Design review of a minibinder against ferrous iron transport protein A

The target was bacterial ferrous iron transport protein A.

Target sequence: MDKKSAQNIEKPDTGSKSPESLKPLSDLPRESRAIVRYLRGGRGFSARLASMGVTPGVEVTVLQNFGRGPMIVTVRDTRIALGRGEAHKVLVEAL

Starting binder sequence: SMSLRELLLEAFEQLINDVKALVKKIDDKELKEELEYMEKMYKKAKEGKLSEDELIDILEQAFELFERVEERVEEEEENQ

Predicted starting complex, target first:
Amino acid sequence: MDKKSAQNIEKPDTGSKSPESLKPLSDLPRESRAIVRYLRGGRGFSARLASMGVTPGVEVTVLQNFGRGPMIVTVRDTRIALGRGEAHKVLVEAL
Amino acid sequence: SMSLRELLLEAFEQLINDVKALVKKIDDKELKEELEYMEKMYKKAKEGKLSEDELIDILEQAFELFERVEERVEEEEENQ
Repeated sequence: MDKKSAQNIEKPDTGSKSPESLKPLSDLPRESRAIVRYLRGGRGFSARLASMGVTPGVEVTVLQNFGRGPMIVTVRDTRIALGRGEAHKVLVEAL
Repeated sequence: SMSLRELLLEAFEQLINDVKALVKKIDDKELKEELEYMEKMYKKAKEGKLSEDELIDILEQAFELFERVEERVEEEEENQ
């Protein structure tokens, strides 16, 4: 089955890292893949996320997003739980 | 390969430990009472007395508590 014509992956966003094209990780549905681009929090928040491998440039895959409660994501083959508020502060580029 | 329940319980325990360490740095009765409640709920979860949905919900509350406590600590550090 052909993908939607509007899903042409040749969007010019391969070089786009502007904040306007990013979305919160919390918005991504189950099975989404994305690249972390920006952490919208203080130093403590960023250090905590970095300790779990969530840093700019890293690919994450959403395993669970029920629209409420913690999100479960995979980072470098490791499953981690992120609070909804934390996931909201992780800005990503959807793949 | 951890089960979903095991992953959630591990995250819950780590959050409780992190909140406990931070709450010791501030004099706030309400936050200490919230930590105490979370410790009771963690114990119930370990004993298998919470459904998966209940565990998901309480774990999110623990994340919210951690965020609030973290913000309080940062505010106090900025005022020094």

All structures and outcomes here were computed, and none has been checked by experiment.

Trial 1 made the replacement L4Y, which outperformed the starting design in silico. In the binder's first helix, Leu4 had rested against target Ile72. Tyr4 kept that contact and also reached target Gln64, lying against it and hydrogen bonding to it. A ring with a polar tip probably suited this mixed surface. Binder Leu8 and Ile56 also met target Pro70, and binder Leu15 met target Arg48, although the salt bridge from binder Asp53 to target Arg68 was lost. This design became the parent.

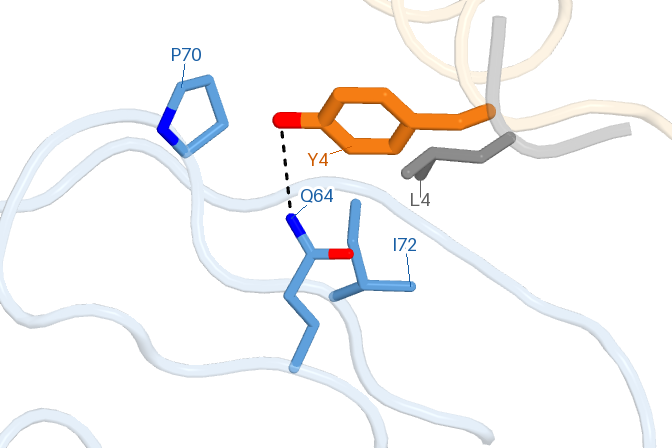
L4Y with target Gln64, Pro70 and Ile72, showing the old side chain in gray, the new one in orange and target residues in blue. Only one of the repeated predictions is pictured each time, with dashes for its possible hydrogen bonds; the discussion ignores those that don't recur across predictions.

Trial 2, F63Q, underperformed the parent by a wide margin. From the binder's third helix, Phe63 had covered target Pro70, Leu82, Gly83 and Glu86, whereas Gln63 reached only Glu86. Binder Leu59 and Glu60 also came away from target Pro70. The flexible amide apparently could not stand in for a broad nonpolar ring on this patch.

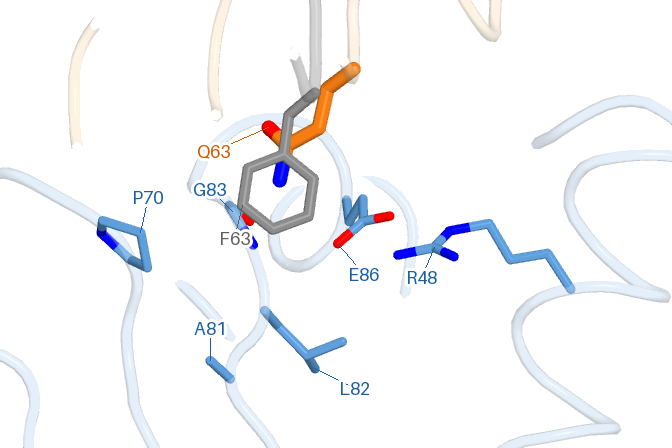
F63Q with target Pro70, Leu82, Gly83 and Glu86.

In trial 3, F63S/E70N underperformed. Binder Ser63 only grazed target Glu86, giving up the ring's coverage. Further along the third helix, Glu70 had lain against target Gly42 and Gly44 and hydrogen bonded to the backbone of Arg43 and Gly44. Asn70 merely touched Gly44. Both positions lost contacts, so the trial alone could not apportion the cost.

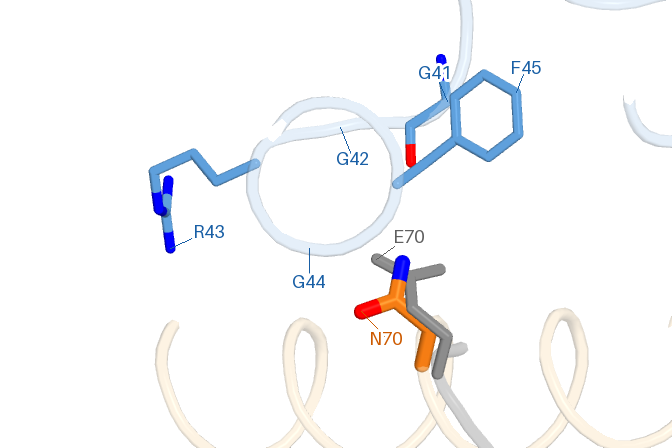
E70N with target Gly42, Arg43, Gly44 and Phe45.

Trial 4 tested D57I/E60Q, both in the third helix, and also underperformed. Binder Asp57 had brushed target Arg68, while Ile57 found no lasting partner. Binder Gln60 kept the contact Glu60 had with target Gly69 but lost Pro70. Removing two negative charges near an arginine may have mattered, though these small contact changes left the cause uncertain.

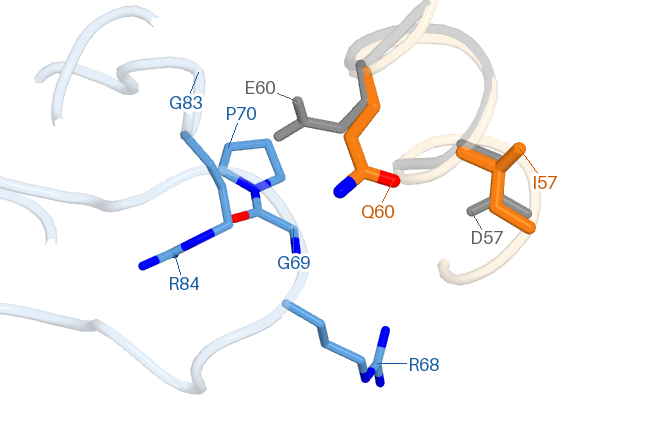
D57I/E60Q with target Arg68, Gly69 and Pro70.

Y4L/D18E, in trial 5, underperformed the parent. Binder Leu4 settled against target Phe66 in place of Gln64 and Ile72, and the contacts that binder Leu8, Leu15 and Ile56 had gained in trial 1 disappeared. In the first helix, Glu18 preserved Asp18's salt bridge to target Arg48 but not its close packing. The reversal was consistent with the earlier benefit of tyrosine, although D18E may have contributed.

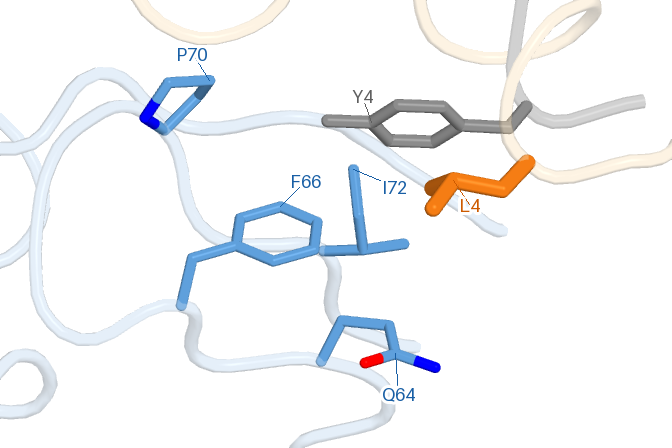
Y4L with target Gln64, Phe66, Pro70 and Ile72.

Trial 6, M2S, performed on a par with the parent. Met2, in the binder's N-terminal loop, had only skimmed target Arg79, and Ser2 made no persistent contact. There seemed to be little to lose here, and the parent was retained.

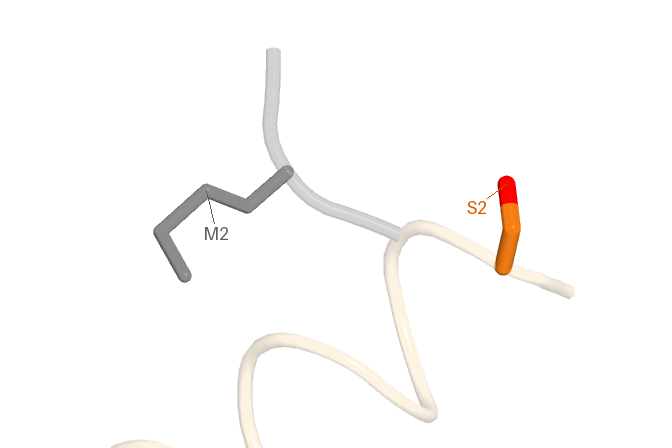
M2S, with the old binder overlaid on the new pose and no target residue near enough to draw.

With L15K, trial 7 underperformed. Leu15, in the binder's first helix, had leaned against target Arg48. Lys15 put a positive charge beside that arginine, and the salt bridge to it from binder Asp18 was lost. Binder Leu8 and Ile56 also left target Pro70. Repulsion probably disturbed the fit more than a restored bridge from binder Asp53 to target Arg68 could repair it.

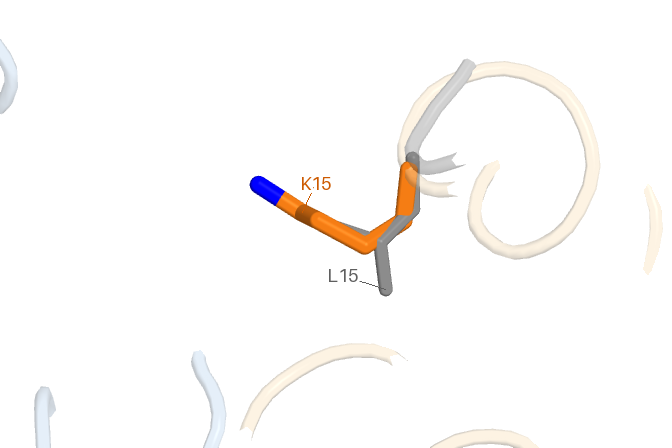
L15K, with the old binder overlaid on the new pose and no target residue near enough to draw.

Trial 8 combined F63E/E77K and underperformed. Binder Glu63 stayed against target Gly83 and Glu86 but lost Pro70 and Leu82, and it brought its negative charge near that of Glu86. Toward the end of the third helix, Lys77 gave up the salt bridge from Glu77 to target Arg43, and binder Glu74 lost its hydrogen bond to that arginine's backbone. Either charge change could have hurt.

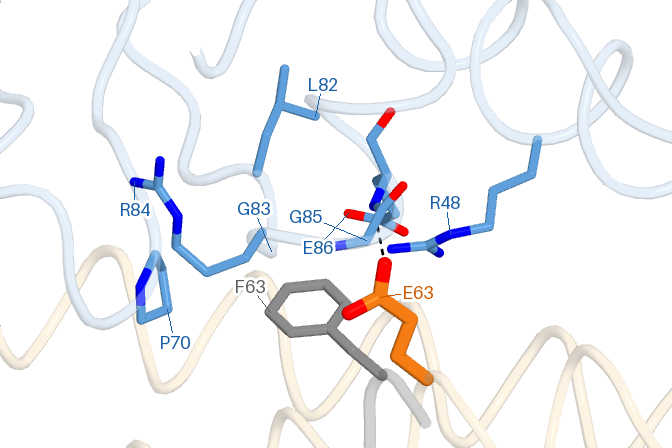
F63E with target Pro70, Leu82, Gly83 and Glu86.

Trial 9 made F63S alone, and it underperformed heavily. Binder Ser63 had only faint contact with target Gly83 and Glu86 and none with Pro70 or Leu82, presumably being too small to fill the ring's place. New contacts from binder Ala11 to target Ala81 and from binder Glu70 to target Phe45 did not compensate. The milder loss in trial 3 hinted that E70N had softened the effect, though its contacts did not show how.

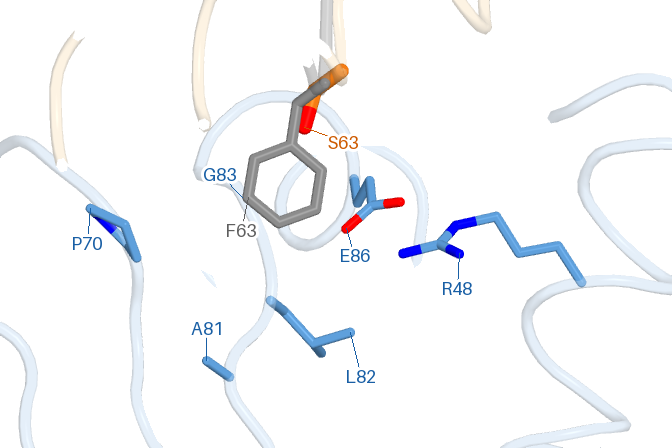
F63S with target Pro70, Leu82, Gly83 and Glu86.

In trial 10, D57E/E70D outperformed the parent. Binder Glu57 made no stable contact, where Asp57 had just reached target Arg68. Binder Asp70 hydrogen bonded to the backbone of target Gly44 and Phe45, whereas Glu70 had bonded to Arg43 and Gly44. These target residues begin a helix, where exposed backbone NH groups often welcome a carboxylate, and the shorter side chain may have placed it better. Binder Glu60 also gained a hydrogen bond to the backbone of target Gly69. Neither replacement was isolated, and both passed into the new parent.

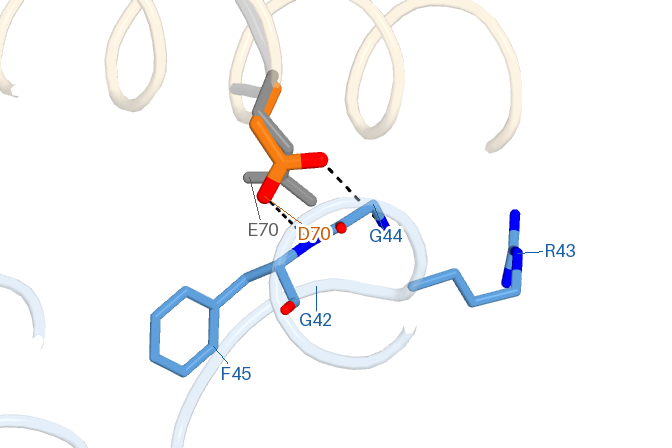
E70D with target Gly42, Arg43, Gly44 and Phe45.

Trial 11, L59N/F66Q, underperformed by a large margin. In the third helix, binder Phe66 had spanned target Gly44, Phe45 and Arg48, but Gln66 held only Arg48. Binder Asn59 sat more firmly against target Pro70 than Leu59 had, while binder Tyr4 left target Gln64 and Ile72. Losing the ring was a plausible cause, though L59N could also have disturbed the binder's own packing.

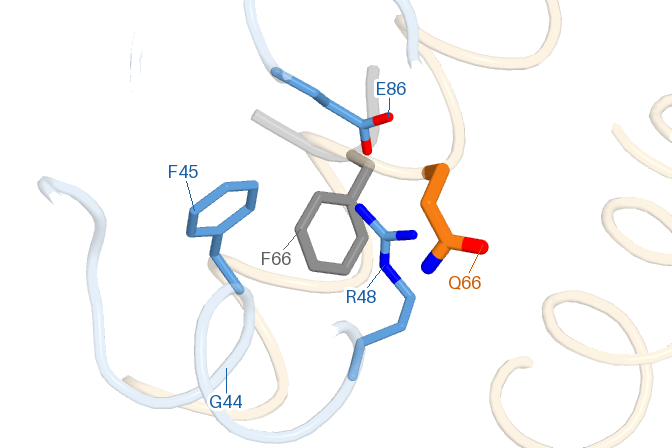
F66Q with target Gly44, Phe45, Arg48 and Glu86.

M2F/E67K underperformed severely in trial 12. In this parent, binder Met2 had made a backbone hydrogen bond with target Arg79, which Phe2 only grazed. In the third helix, Lys67 turned Glu67's salt bridge with target Lys89 into a meeting of positive charges. Binder Tyr4, Glu60 and Asp70 lost hydrogen bonds as well. Repulsion was a likely contributor, but the bulkier residue at position 2 could not be excluded.

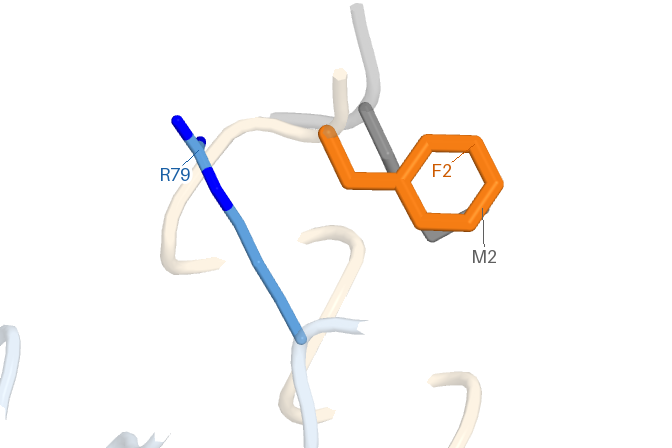
M2F with target Arg79.

Trial 13 introduced L8V/D18Y, both in the first helix, and underperformed. Binder Val8 still touched target Pro70, as Leu8 had. Binder Tyr18 lay against target Arg48 and hydrogen bonded to target Ser51, but gave up Asp18's salt bridge to Arg48. Binder Phe63 also slipped off target Pro70. The new hydrogen bond may have been a poor exchange for these losses.

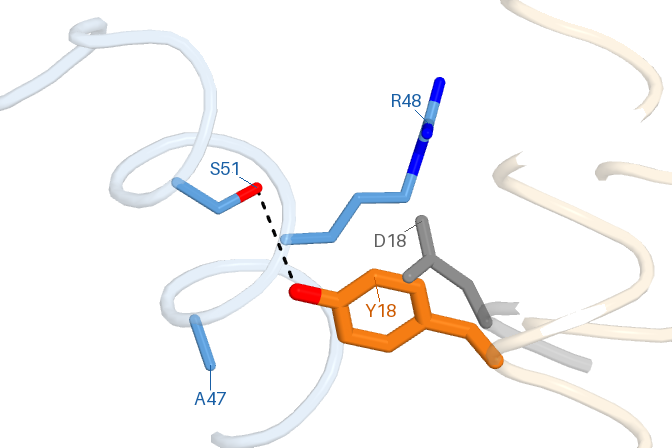
D18Y with target Ala47, Arg48 and Ser51.

Trial 14 repeated F63Q on the current parent, and it underperformed, though less sharply than in trial 2. Binder Gln63 again kept only target Glu86 from the patch that Phe63 had covered, and binder Tyr4 and Glu60 lost their hydrogen bonds. The preference for the ring thus held in both backgrounds.

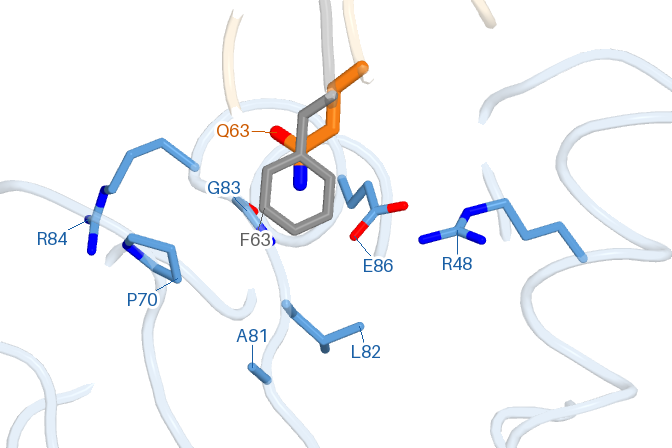
F63Q with target Pro70, Leu82, Gly83 and Glu86.

In trial 15, Y4R/F63H underperformed greatly. Binder Arg4 lay against target Phe66, abandoning Tyr4's contacts with Gln64 and Ile72. Binder His63 hydrogen bonded to target Glu86 and the backbone of Gly83, yet lost Pro70 and Leu82. As with the other polar residues at position 63, the nonpolar part of the patch went uncovered, although Y4R may have shared responsibility.

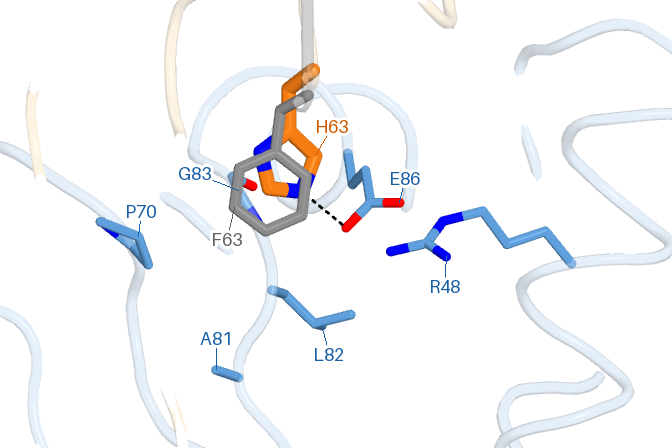
F63H with target Pro70, Leu82, Gly83 and Glu86.

Trial 16 paired L7M/E60D and underperformed. In the first helix, Met7 kept Leu7's contacts with target Ile72 and Arg79. Binder Asp60 lost Glu60's hydrogen bond to the backbone of target Gly69 and only brushed Gly69 and Pro70. Binder Met2 and Tyr4 also lost hydrogen bonds. These losses may explain the result, but they could not be assigned to one replacement.

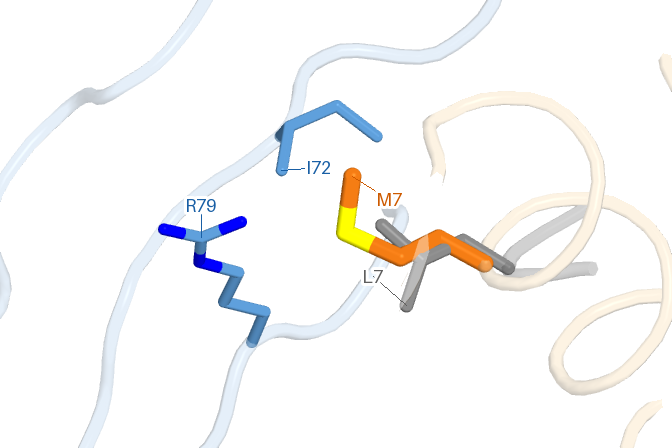
L7M with target Ile72 and Arg79.

S3A/D53E left performance essentially unchanged in trial 17. Ser3, in the binder's opening loop, had scarcely reached target Arg79, and Ala3 had no lasting contact. Neither Asp53 nor Glu53, in the third helix, held on to the target. The backbone hydrogen bond between binder Met2 and target Arg79 vanished at no evident cost, and the parent stayed.

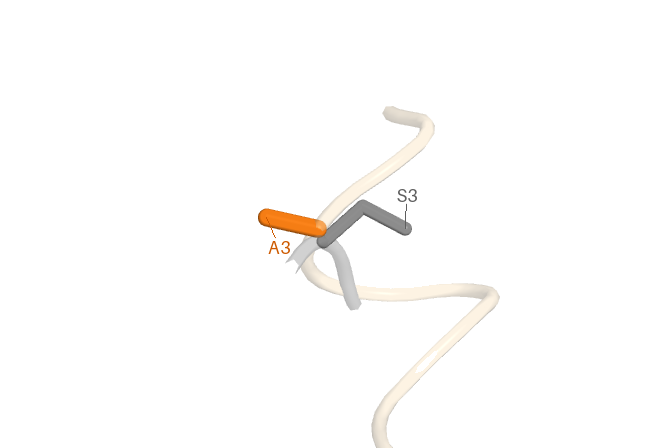
S3A, with no target residue near enough to draw.

Trial 18 made E60N/E67L, which outperformed the parent. Binder Asn60 hydrogen bonded to the backbone of target Arg68, where Glu60 had used Gly69. Binder Leu67 surrendered the salt bridge with target Lys89 but nestled among Phe45, Gly85, Glu86 and Lys89. Binder Leu22 also reached target Gly44, and binder Ile56 met target Arg68 and Gly69. Broader packing may have been worth more than the ion pair, although neither replacement was tested alone. Both were kept.

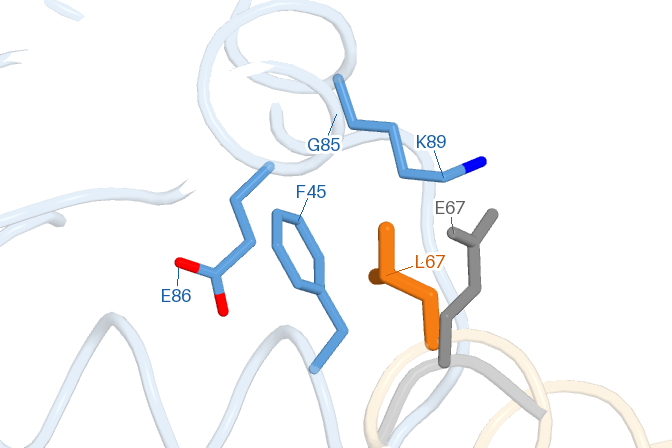
E67L with target Phe45, Gly85, Glu86 and Lys89.

That design, carrying L4Y/D57E/E60N/E67L/E70D, was the best overall. It far outperformed the starting design in silico, and its interface was predicted with confidence.

Final binder sequence: SMSYRELLLEAFEQLINDVKALVKKIDDKELKEELEYMEKMYKKAKEGKLSEDELIEILNQAFELFLRVDERVEEEEENQ

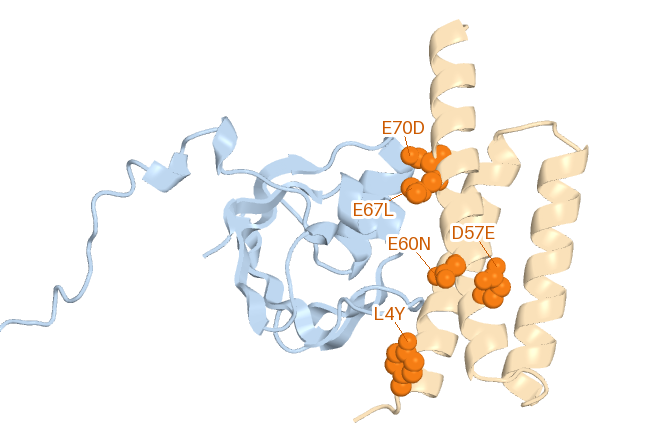
The final complex, with the target in pale blue, the binder in pale orange and side chains that differ from the start as orange spheres.

The predictions favored a nonpolar center on the binder's third helix. The firmest evidence was for Phe63, over target Pro70, Leu82, Gly83 and Glu86. Binder Phe66, against target Gly44, Phe45 and Arg48, and binder Leu67 extended that center, with support only from paired replacements. On the first helix, Leu7 met target Ile72 and Arg79, Leu8 met target Pro70, and Leu15 met target Arg48. Tyrosine was favored at binder position 4 when introduced, though it was not among the final model's interface contacts.

Around this center, the predictions favored short polar side chains that reached target backbone: binder Asp70 at target Gly42, Gly44 and Phe45, and binder Asn60 at target Arg68. Acidic residues suited the target's arginines, with binder Asp18, Glu57 and Glu77 forming salt bridges to Arg48, Arg68 and Arg43, respectively, in the final model. Binder positions 2, 3 and 53 tolerated the modest changes tried.

The predictions argued against small or polar residues at binder position 63 and against a positive charge beside target Arg48. With less certainty, they also disfavored losing the ring at binder position 66 and placing lysine opposite target Arg43 or Lys89.